The target is a GTP cyclohydrolase 1 type 2 homolog from Spirochaetaceae.

Target sequence: MKLKELDKFLRDKLEIANFSFDASLNGIQIACSDKEIKKIGYAVDASLATIKKAAEAGCDMLFVHHGLFWGEPIAIRGPHYDRVKACLDNDMALYACHLPLDAHPVFGNNAQMAQCLGMKGYDMFSEYHGRMIGVKGKLPFPMSVEQVIRLLDFSDASGLRTLEFGKDLCESVGIVSGGAGNDVADAIADGLDLFITGEIYHQNFHEALENKINVIAGGHYQSETFGVKAVMRMVLGELGIEGEFISWPTAL

Starting nanobody, numbered sequentially rather than by an antibody scheme: QVQLVESGGGLVQAGGSLRLSCAASGRTLHRYIMGWFRQAPGKEREIVGAIDWGDVFTYYADSVRGRVTISRDYAQNTVYLQMNSLKPEDTAVYYCAAFDANTLSIKTIAKGYDYWGQGTQVTVSS

Structure prediction before any mutation:
Amino acid sequence: MKLKELDKFLRDKLEIANFSFDASLNGIQIACSDKEIKKIGYAVDASLATIKKAAEAGCDMLFVHHGLFWGEPIAIRGPHYDRVKACLDNDMALYACHLPLDAHPVFGNNAQMAQCLGMKGYDMFSEYHGRMIGVKGKLPFPMSVEQVIRLLDFSDASGLRTLEFGKDLCESVGIVSGGAGNDVADAIADGLDLFITGEIYHQNFHEALENKINVIAGGHYQSETFGVKAVMRMVLGELGIEGEFISWPTAL
Amino acid sequence: QVQLVESGGGLVQAGGSLRLSCAASGRTLHRYIMGWFRQAPGKEREIVGAIDWGDVFTYYADSVRGRVTISRDYAQNTVYLQMNSLKPEDTAVYYCAAFDANTLSIKTIAKGYDYWGQGTQVTVSS
């Protein structure tokens, strides 16, 4: 399958067209030559490290949640030049999928975390620019904060933060990956027992304490590994294209 | 790290059904591709099927497709193999297996598993 055909497949599968308001230039950010895409690297971030690692692994494309182009014109110099050059020198395409891969009800970061918790059904949650990005629902059985952390594999995350101001056993949960600490307000408004995100901020402490809600901040990086890994599995299953997850954690 | 224990094997008549279970301990199933394998006497171990943790991937071998279903229960940390319309050639020891899905190809789905159960015997009589 060539890059153009793969782009059409991914745009359709991930519903990229619904997110024209996204600052990310979702889709092909750097093209490759007219070749077959035989191996895809998957990473949370496009960085010099992940680009070089994907090239060393023999990838024809790197699929990322956070790409290099975000709507503002950027001169290709300094570290940006180094990253673009590394892609071009290795004839490796760069493909980005930001908000569509948070919001997607199957492949999205938030939906995949809900699946890991064994949630059988969940509703859309937490509006951003007129679109629901997160998910909410009931856990399959009451769980402690520690049990949820273990199910999400956040125990080893160096960026893990918790605010345990609510019930000992949580029954309801809201999930918004990444830097969505302020969306704890949406979880409070819905009366949820637990809010799961990537990052929390100083003011979120007081809000969570005073409203007696539990919060898990698993790390921006860790909370956003779920979507790219889901795409890797889907692409193998539907297209037979080999994938490799490129690990480069930020501890944040 | 992951310990896998199969159960539910036994003797069944041709045309019958059986449900195998694979209980996991140590770590949750969410990070692993889970596979079912079988080995008949004198034959090489072969994949029966595989499932992911995120509902985006399943695989079934041609010899069993349409007759088996793999499912999971996250609350019980358990994977199931439902087998229907059993044939004498389905007689084998059935194994549950898991691997960390950081690298995925058709090759790794077929044989790249890191953790294995002890197996459970299935015997299909004519």

All structures and binding effects described here are computed, not measured.

## Trial 1

Q: What happens on changing binder Gly54 to Gln in CDR2, with Thr103 to Ile and Leu104 to Asn in CDR3? The glycine backbone hydrogen-bonds to target Gln112, the threonine grazes target Gly243 and Glu244, and the leucine rests against target Met232, Arg233 and Leu236.

A: Computed binding goes down sharply, and no reliable pose emerges. Putting polar Asn on a largely greasy patch is one plausible cause.

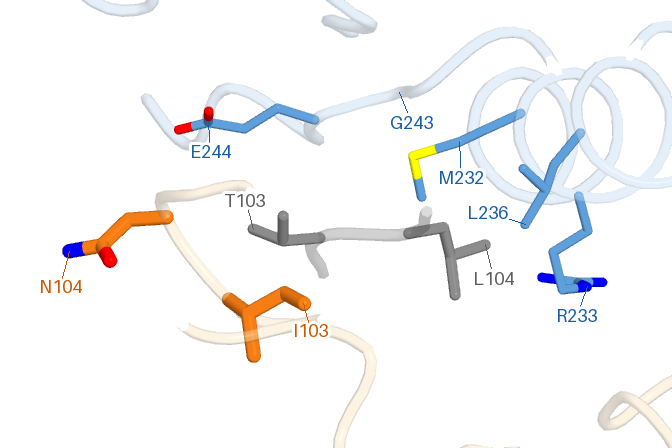
Leu104 to Asn and Thr103 to Ile on the earlier pose, near target Met232, Leu236 and Glu244, with old side chains gray, new ones orange and target residues blue. In every panel, a dashed line is a polar contact in that particular model; a bond that most other predictions lack is treated as absent in the text.

## Trial 2

Q: Binder Phe57 in CDR2 lies against target Gly237, and binder Ser105 in CDR3 against target Glu242. How do Phe57 to Ile and Ser105 to Tyr fare?

A: The modelled interface deteriorates badly, leaving the binder's placement uncertain. Branched Ile may fit poorly where a flat ring lay, or Tyr may be too bulky.

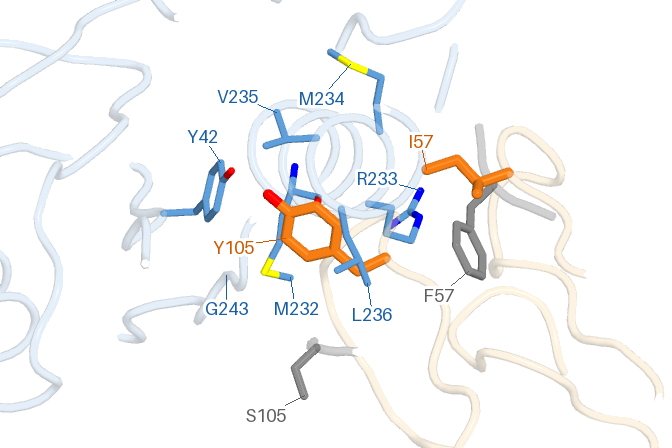
Ser105 to Tyr and Phe57 to Ile on the earlier pose, near target Met232, Arg233 and Leu236.

## Trial 3

Q: What about binder Arg31 to Ser (CDR1), Asp52 to Gly (CDR2) and Asn102 to Ser (CDR3)? The first two form salt bridges with target Asp153 and Arg233 respectively, and the third shares a backbone hydrogen bond with target Phe245.

A: The combination is predicted to be very harmful. No dependable pose remains, possibly because both salt bridges lose their binder partner.

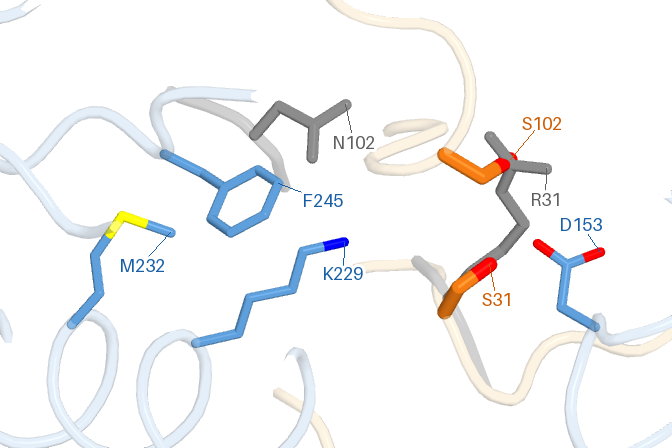
Asn102 to Ser and Arg31 to Ser on the earlier pose, near target Asp153 and Phe245.

## Trial 4

Q: Binder Ile33 in CDR1 only brushes target Arg233, and binder Asp55 in CDR2 skims target Val106 and Gln115. Do Ile33 to Thr and Asp55 to Glu matter?

A: The modelled interaction gets much weaker, with no settled pose. Such light contacts do not explain the loss.

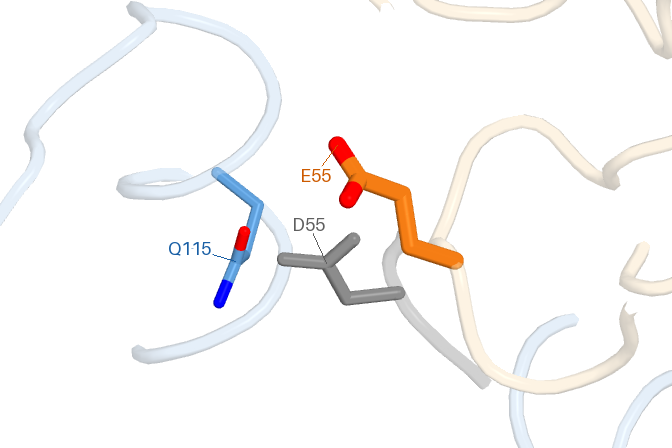
Asp55 to Glu on the earlier pose, beside target Gln115.

## Trial 5

Q: What follows from binder Thr28 to Val and Asn102 to Thr? The CDR1 threonine touches target Leu151, and the asparagine backbone pairs with target Phe245.

A: The changes are expected to reduce affinity greatly, and the binder cannot be placed reliably. Branching at binder position 102 might strain the backbone pairing, but neither change is tested alone.

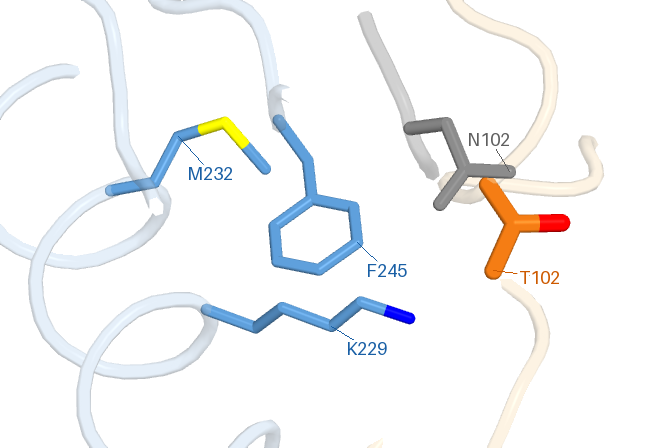
Asn102 to Thr on the earlier pose, near target Lys229, Met232 and Phe245.

## Trial 6

Q: How does the binder's CDR2 take Val56 to Arg with Phe57 to Leu? The valine contacts target Phe107 and Arg233, the phenylalanine target Gly237.

A: Computed binding falls steeply, without a trustworthy pose. The new arginine may repel target Arg233, and losing the ring may add to the cost.

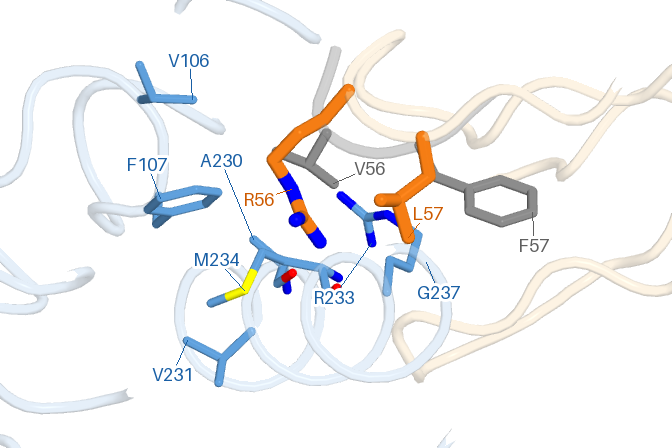
Val56 to Arg and Phe57 to Leu on the earlier pose, near target Phe107, Arg233 and Gly237.

## Trial 7

Q: With the starting design still the incumbent, what do binder Thr28 to Gly and Asn102 to Asp do? The old residues meet target Leu151 and Phe245 respectively.

A: The modelled interface improves greatly, and this becomes the incumbent. Gly28 only grazes target Arg150 and Asp153, while Asp102 keeps the backbone bond and now also nestles against target Phe245. Binder Ile33, Phe57 and Tyr74 gain contacts, while binder His30 and Ala75 lose some. Glycine may let CDR1 settle differently, and Asp may suit the positive charge of nearby target Lys229.

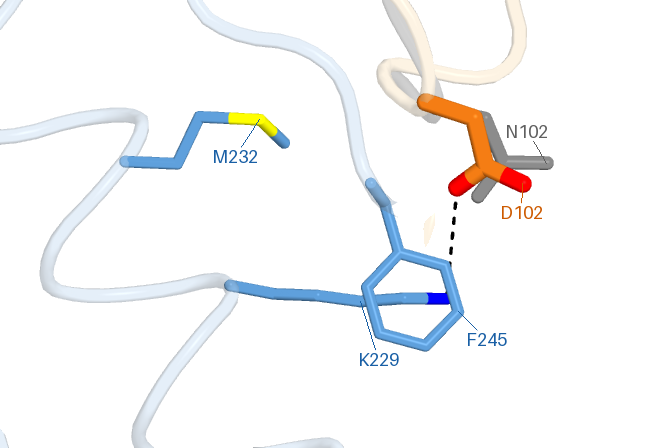
Asn102 to Asp, near target Lys229, Met232 and Phe245.

## Trial 8

Q: Binder Gly54 bonds to target Gln112, and binder Val56 now sits against target Phe107, Ala230 and Arg233. What comes of Gly54 to Ser and Val56 to Ser?

A: The modelled interaction gets weaker. Ser54 still hydrogen-bonds to target Gln112, but Ser56 loses target Arg233, and binder Phe57 parts from target Leu236. Small, polar serine probably fills the valine's niche less well.

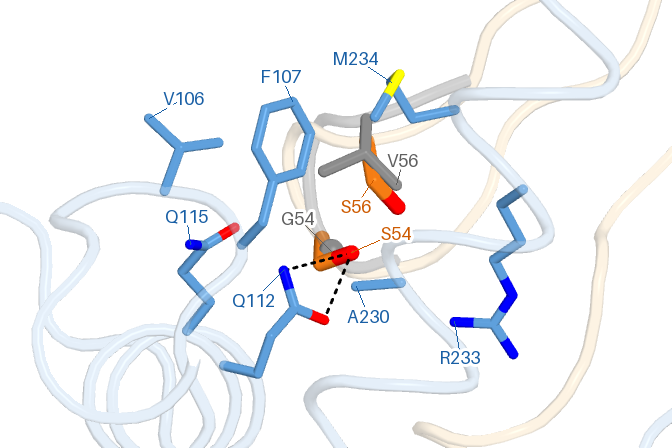
Val56 to Ser and Gly54 to Ser, near target Phe107, Gln112, Ala230 and Arg233.

## Trial 9

Q: What is the effect of binder Arg31 to Lys and Leu104 to Met? The arginine pairs with target Asp153, and the leucine covers target Met232, Arg233 and Leu236.

A: Computed binding goes up, and both changes carry forward. Lys31 keeps the salt bridge and adds a backbone hydrogen bond to target Arg233. Met104 retains leucine's contacts, including a backbone bond to target Gly243, and its flexible chain may fit more snugly. Either change could be responsible.

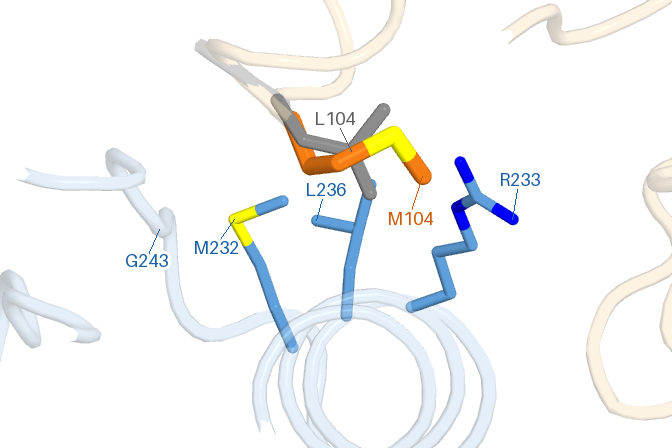
Leu104 to Met, near target Met232, Arg233, Leu236 and Gly243.

## Trial 10

Q: What if the binder reverts Gly28 to Thr and Asp102 to Asn? In the incumbent, the glycine shares a backbone hydrogen bond with target Arg150, while the aspartate holds target Phe245 and forms a salt bridge with target Lys229.

A: Reverting is predicted to be very harmful, and no convincing pose survives. This supports the pair's importance without showing which member matters more.

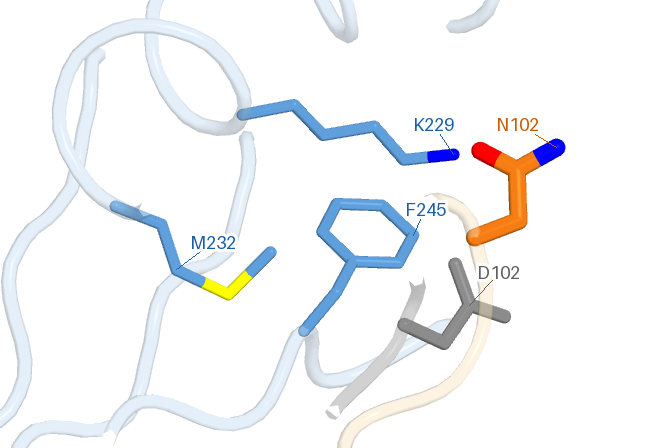
Asp102 to Asn on the earlier pose, near target Lys229 and Phe245.

## Trial 11

Q: Binder His30 in CDR1 tucks against target Cys116, Leu152 and Phe226, and binder Asp52 pairs with target Arg233. How do His30 to Tyr and Asp52 to Trp perform?

A: A large drop in computed binding follows, with no secure placement. The bigger rings may crowd the interface, and Trp cannot supply the salt bridge.

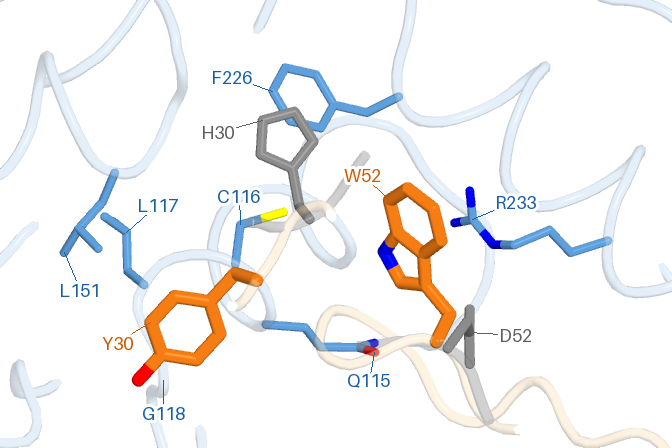
His30 to Tyr and Asp52 to Trp, near target Cys116, Phe226 and Arg233.

## Trial 12

Q: What about binder Lys31 to Arg, plus Asp100 to Leu and Ala110 to Thr in CDR3? The lysine engages target Asp153 and Arg233, while the other two make no lasting target contact.

A: The trio is expected to enhance affinity and enters the incumbent. Arg31 keeps the salt bridge to target Asp153 but approaches like-charged target Lys229, which loses its salt bridge to binder Asp102. Leu100 and Thr110 make no lasting target contact either. The contacts do not explain the gain, though an effect on loop shape is possible.

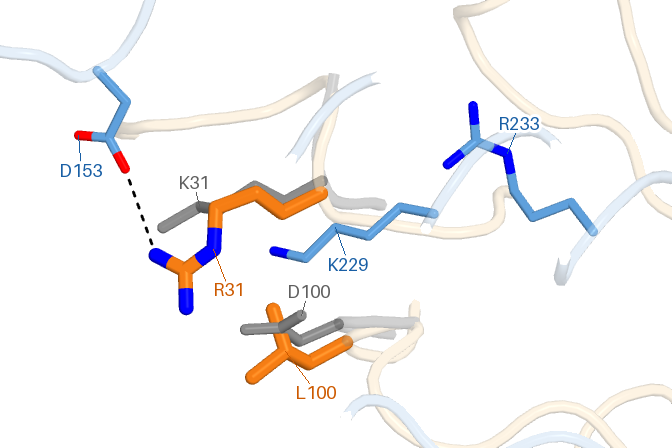
Lys31 to Arg and Asp100 to Leu, with target Asp153, Lys229 and Arg233.

## Trial 13

Q: Binder Arg27 in CDR1 forms salt bridges with target Asp153 and Asp156, and binder Gly54 bonds to target Gln112. Where do Arg27 to Leu and Gly54 to Thr lead?

A: The pair is predicted to be harmless but no real help, so the incumbent stays. Leu27 loses hold of the target, while Thr54 hydrogen-bonds to target Gln112 and Arg233 and leans on target Gln115. A loss and a gain may cancel.

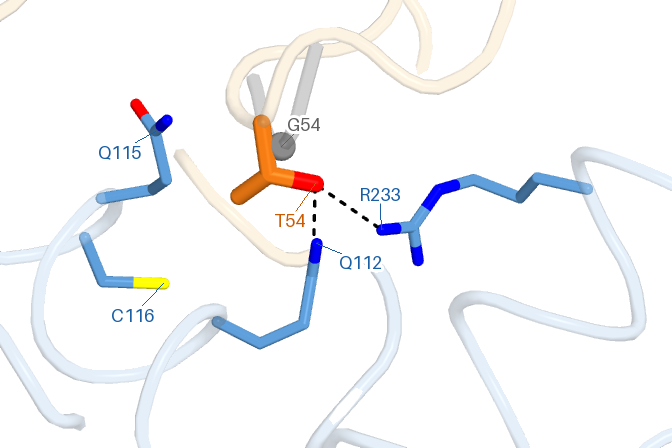
Gly54 to Thr, near target Gln112, Gln115 and Arg233.

## Trial 14

Q: What results from binder Asp52 to Asn and Gly54 to Ile, whose original partners are target Arg233 and Gln112 respectively?

A: The modelled interface deteriorates. Asn52 touches target Arg233 without a salt bridge, which binder Asp55 takes over. Ile54 lies against target Gln112, Gln115 and Cys116, but binder Val56 loses its packing. The missing charge or the added bulk may shift CDR2.

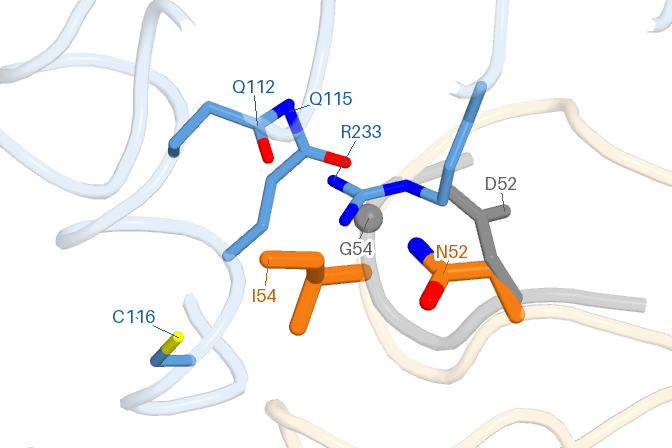
Gly54 to Ile and Asp52 to Asn, near target Gln112, Gln115 and Arg233.

## Trial 15

Q: How does binder Gly54 to Ile fare alongside Ile106 to Asp in CDR3? The glycine bonds to target Gln112, and binder Ile106 lightly touches target Leu236.

A: Computed binding goes far down, leaving no credible pose. A charge beside greasy target Leu236 may be costly, though Ile54 could share the blame.

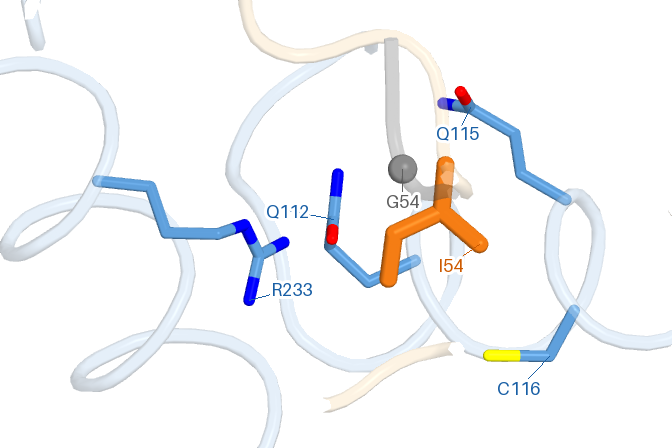
Gly54 to Ile, near target Gln112, Gln115 and Cys116.

## The resulting design

The best design comes from trial 12, with computed binding far above the start. It carries Thr28 to Gly, Asp100 to Leu, Asn102 to Asp, Leu104 to Met and Ala110 to Thr.

Final sequence: QVQLVESGGGLVQAGGSLRLSCAASGRGLHRYIMGWFRQAPGKEREIVGAIDWGDVFTYYADSVRGRVTISRDYAQNTVYLQMNSLKPEDTAVYYCAAFLADTMSIKTITKGYDYWGQGTQVTVSS

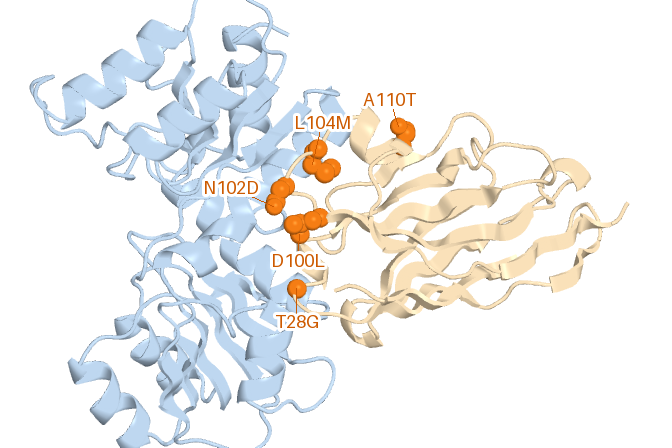
The final complex, with the target pale blue, the binder pale orange and side chains that differ from the start as orange spheres.

## What the target wants

Changes always come in groups here, so single-position preferences are inferences. In the binder's CDR3, the predictions favor Asp102 beside target Phe245, together with Gly28 in CDR1. They also favor a hydrophobic residue such as Met104 over target Met232, Arg233 and Leu236. Both CDR3 residues hydrogen-bond to the target's backbone through their own.

In CDR2, they favor acidic Asp52 facing target Arg233, flanked by the binder's nonpolar Val56 and aromatic Phe57. Binder position 54 suits Gly and perhaps Thr. In CDR1, they favor a positive residue at position 31 facing target Asp153, and His30 against target Cys116, Leu152 and Phe226.

The predictions disfavor combinations that put polar or charged side chains at binder positions 56, 104 or 106, enlarge His30, remove the charge of Asp52 or the ring of Phe57, or place Ile or Gln at position 54.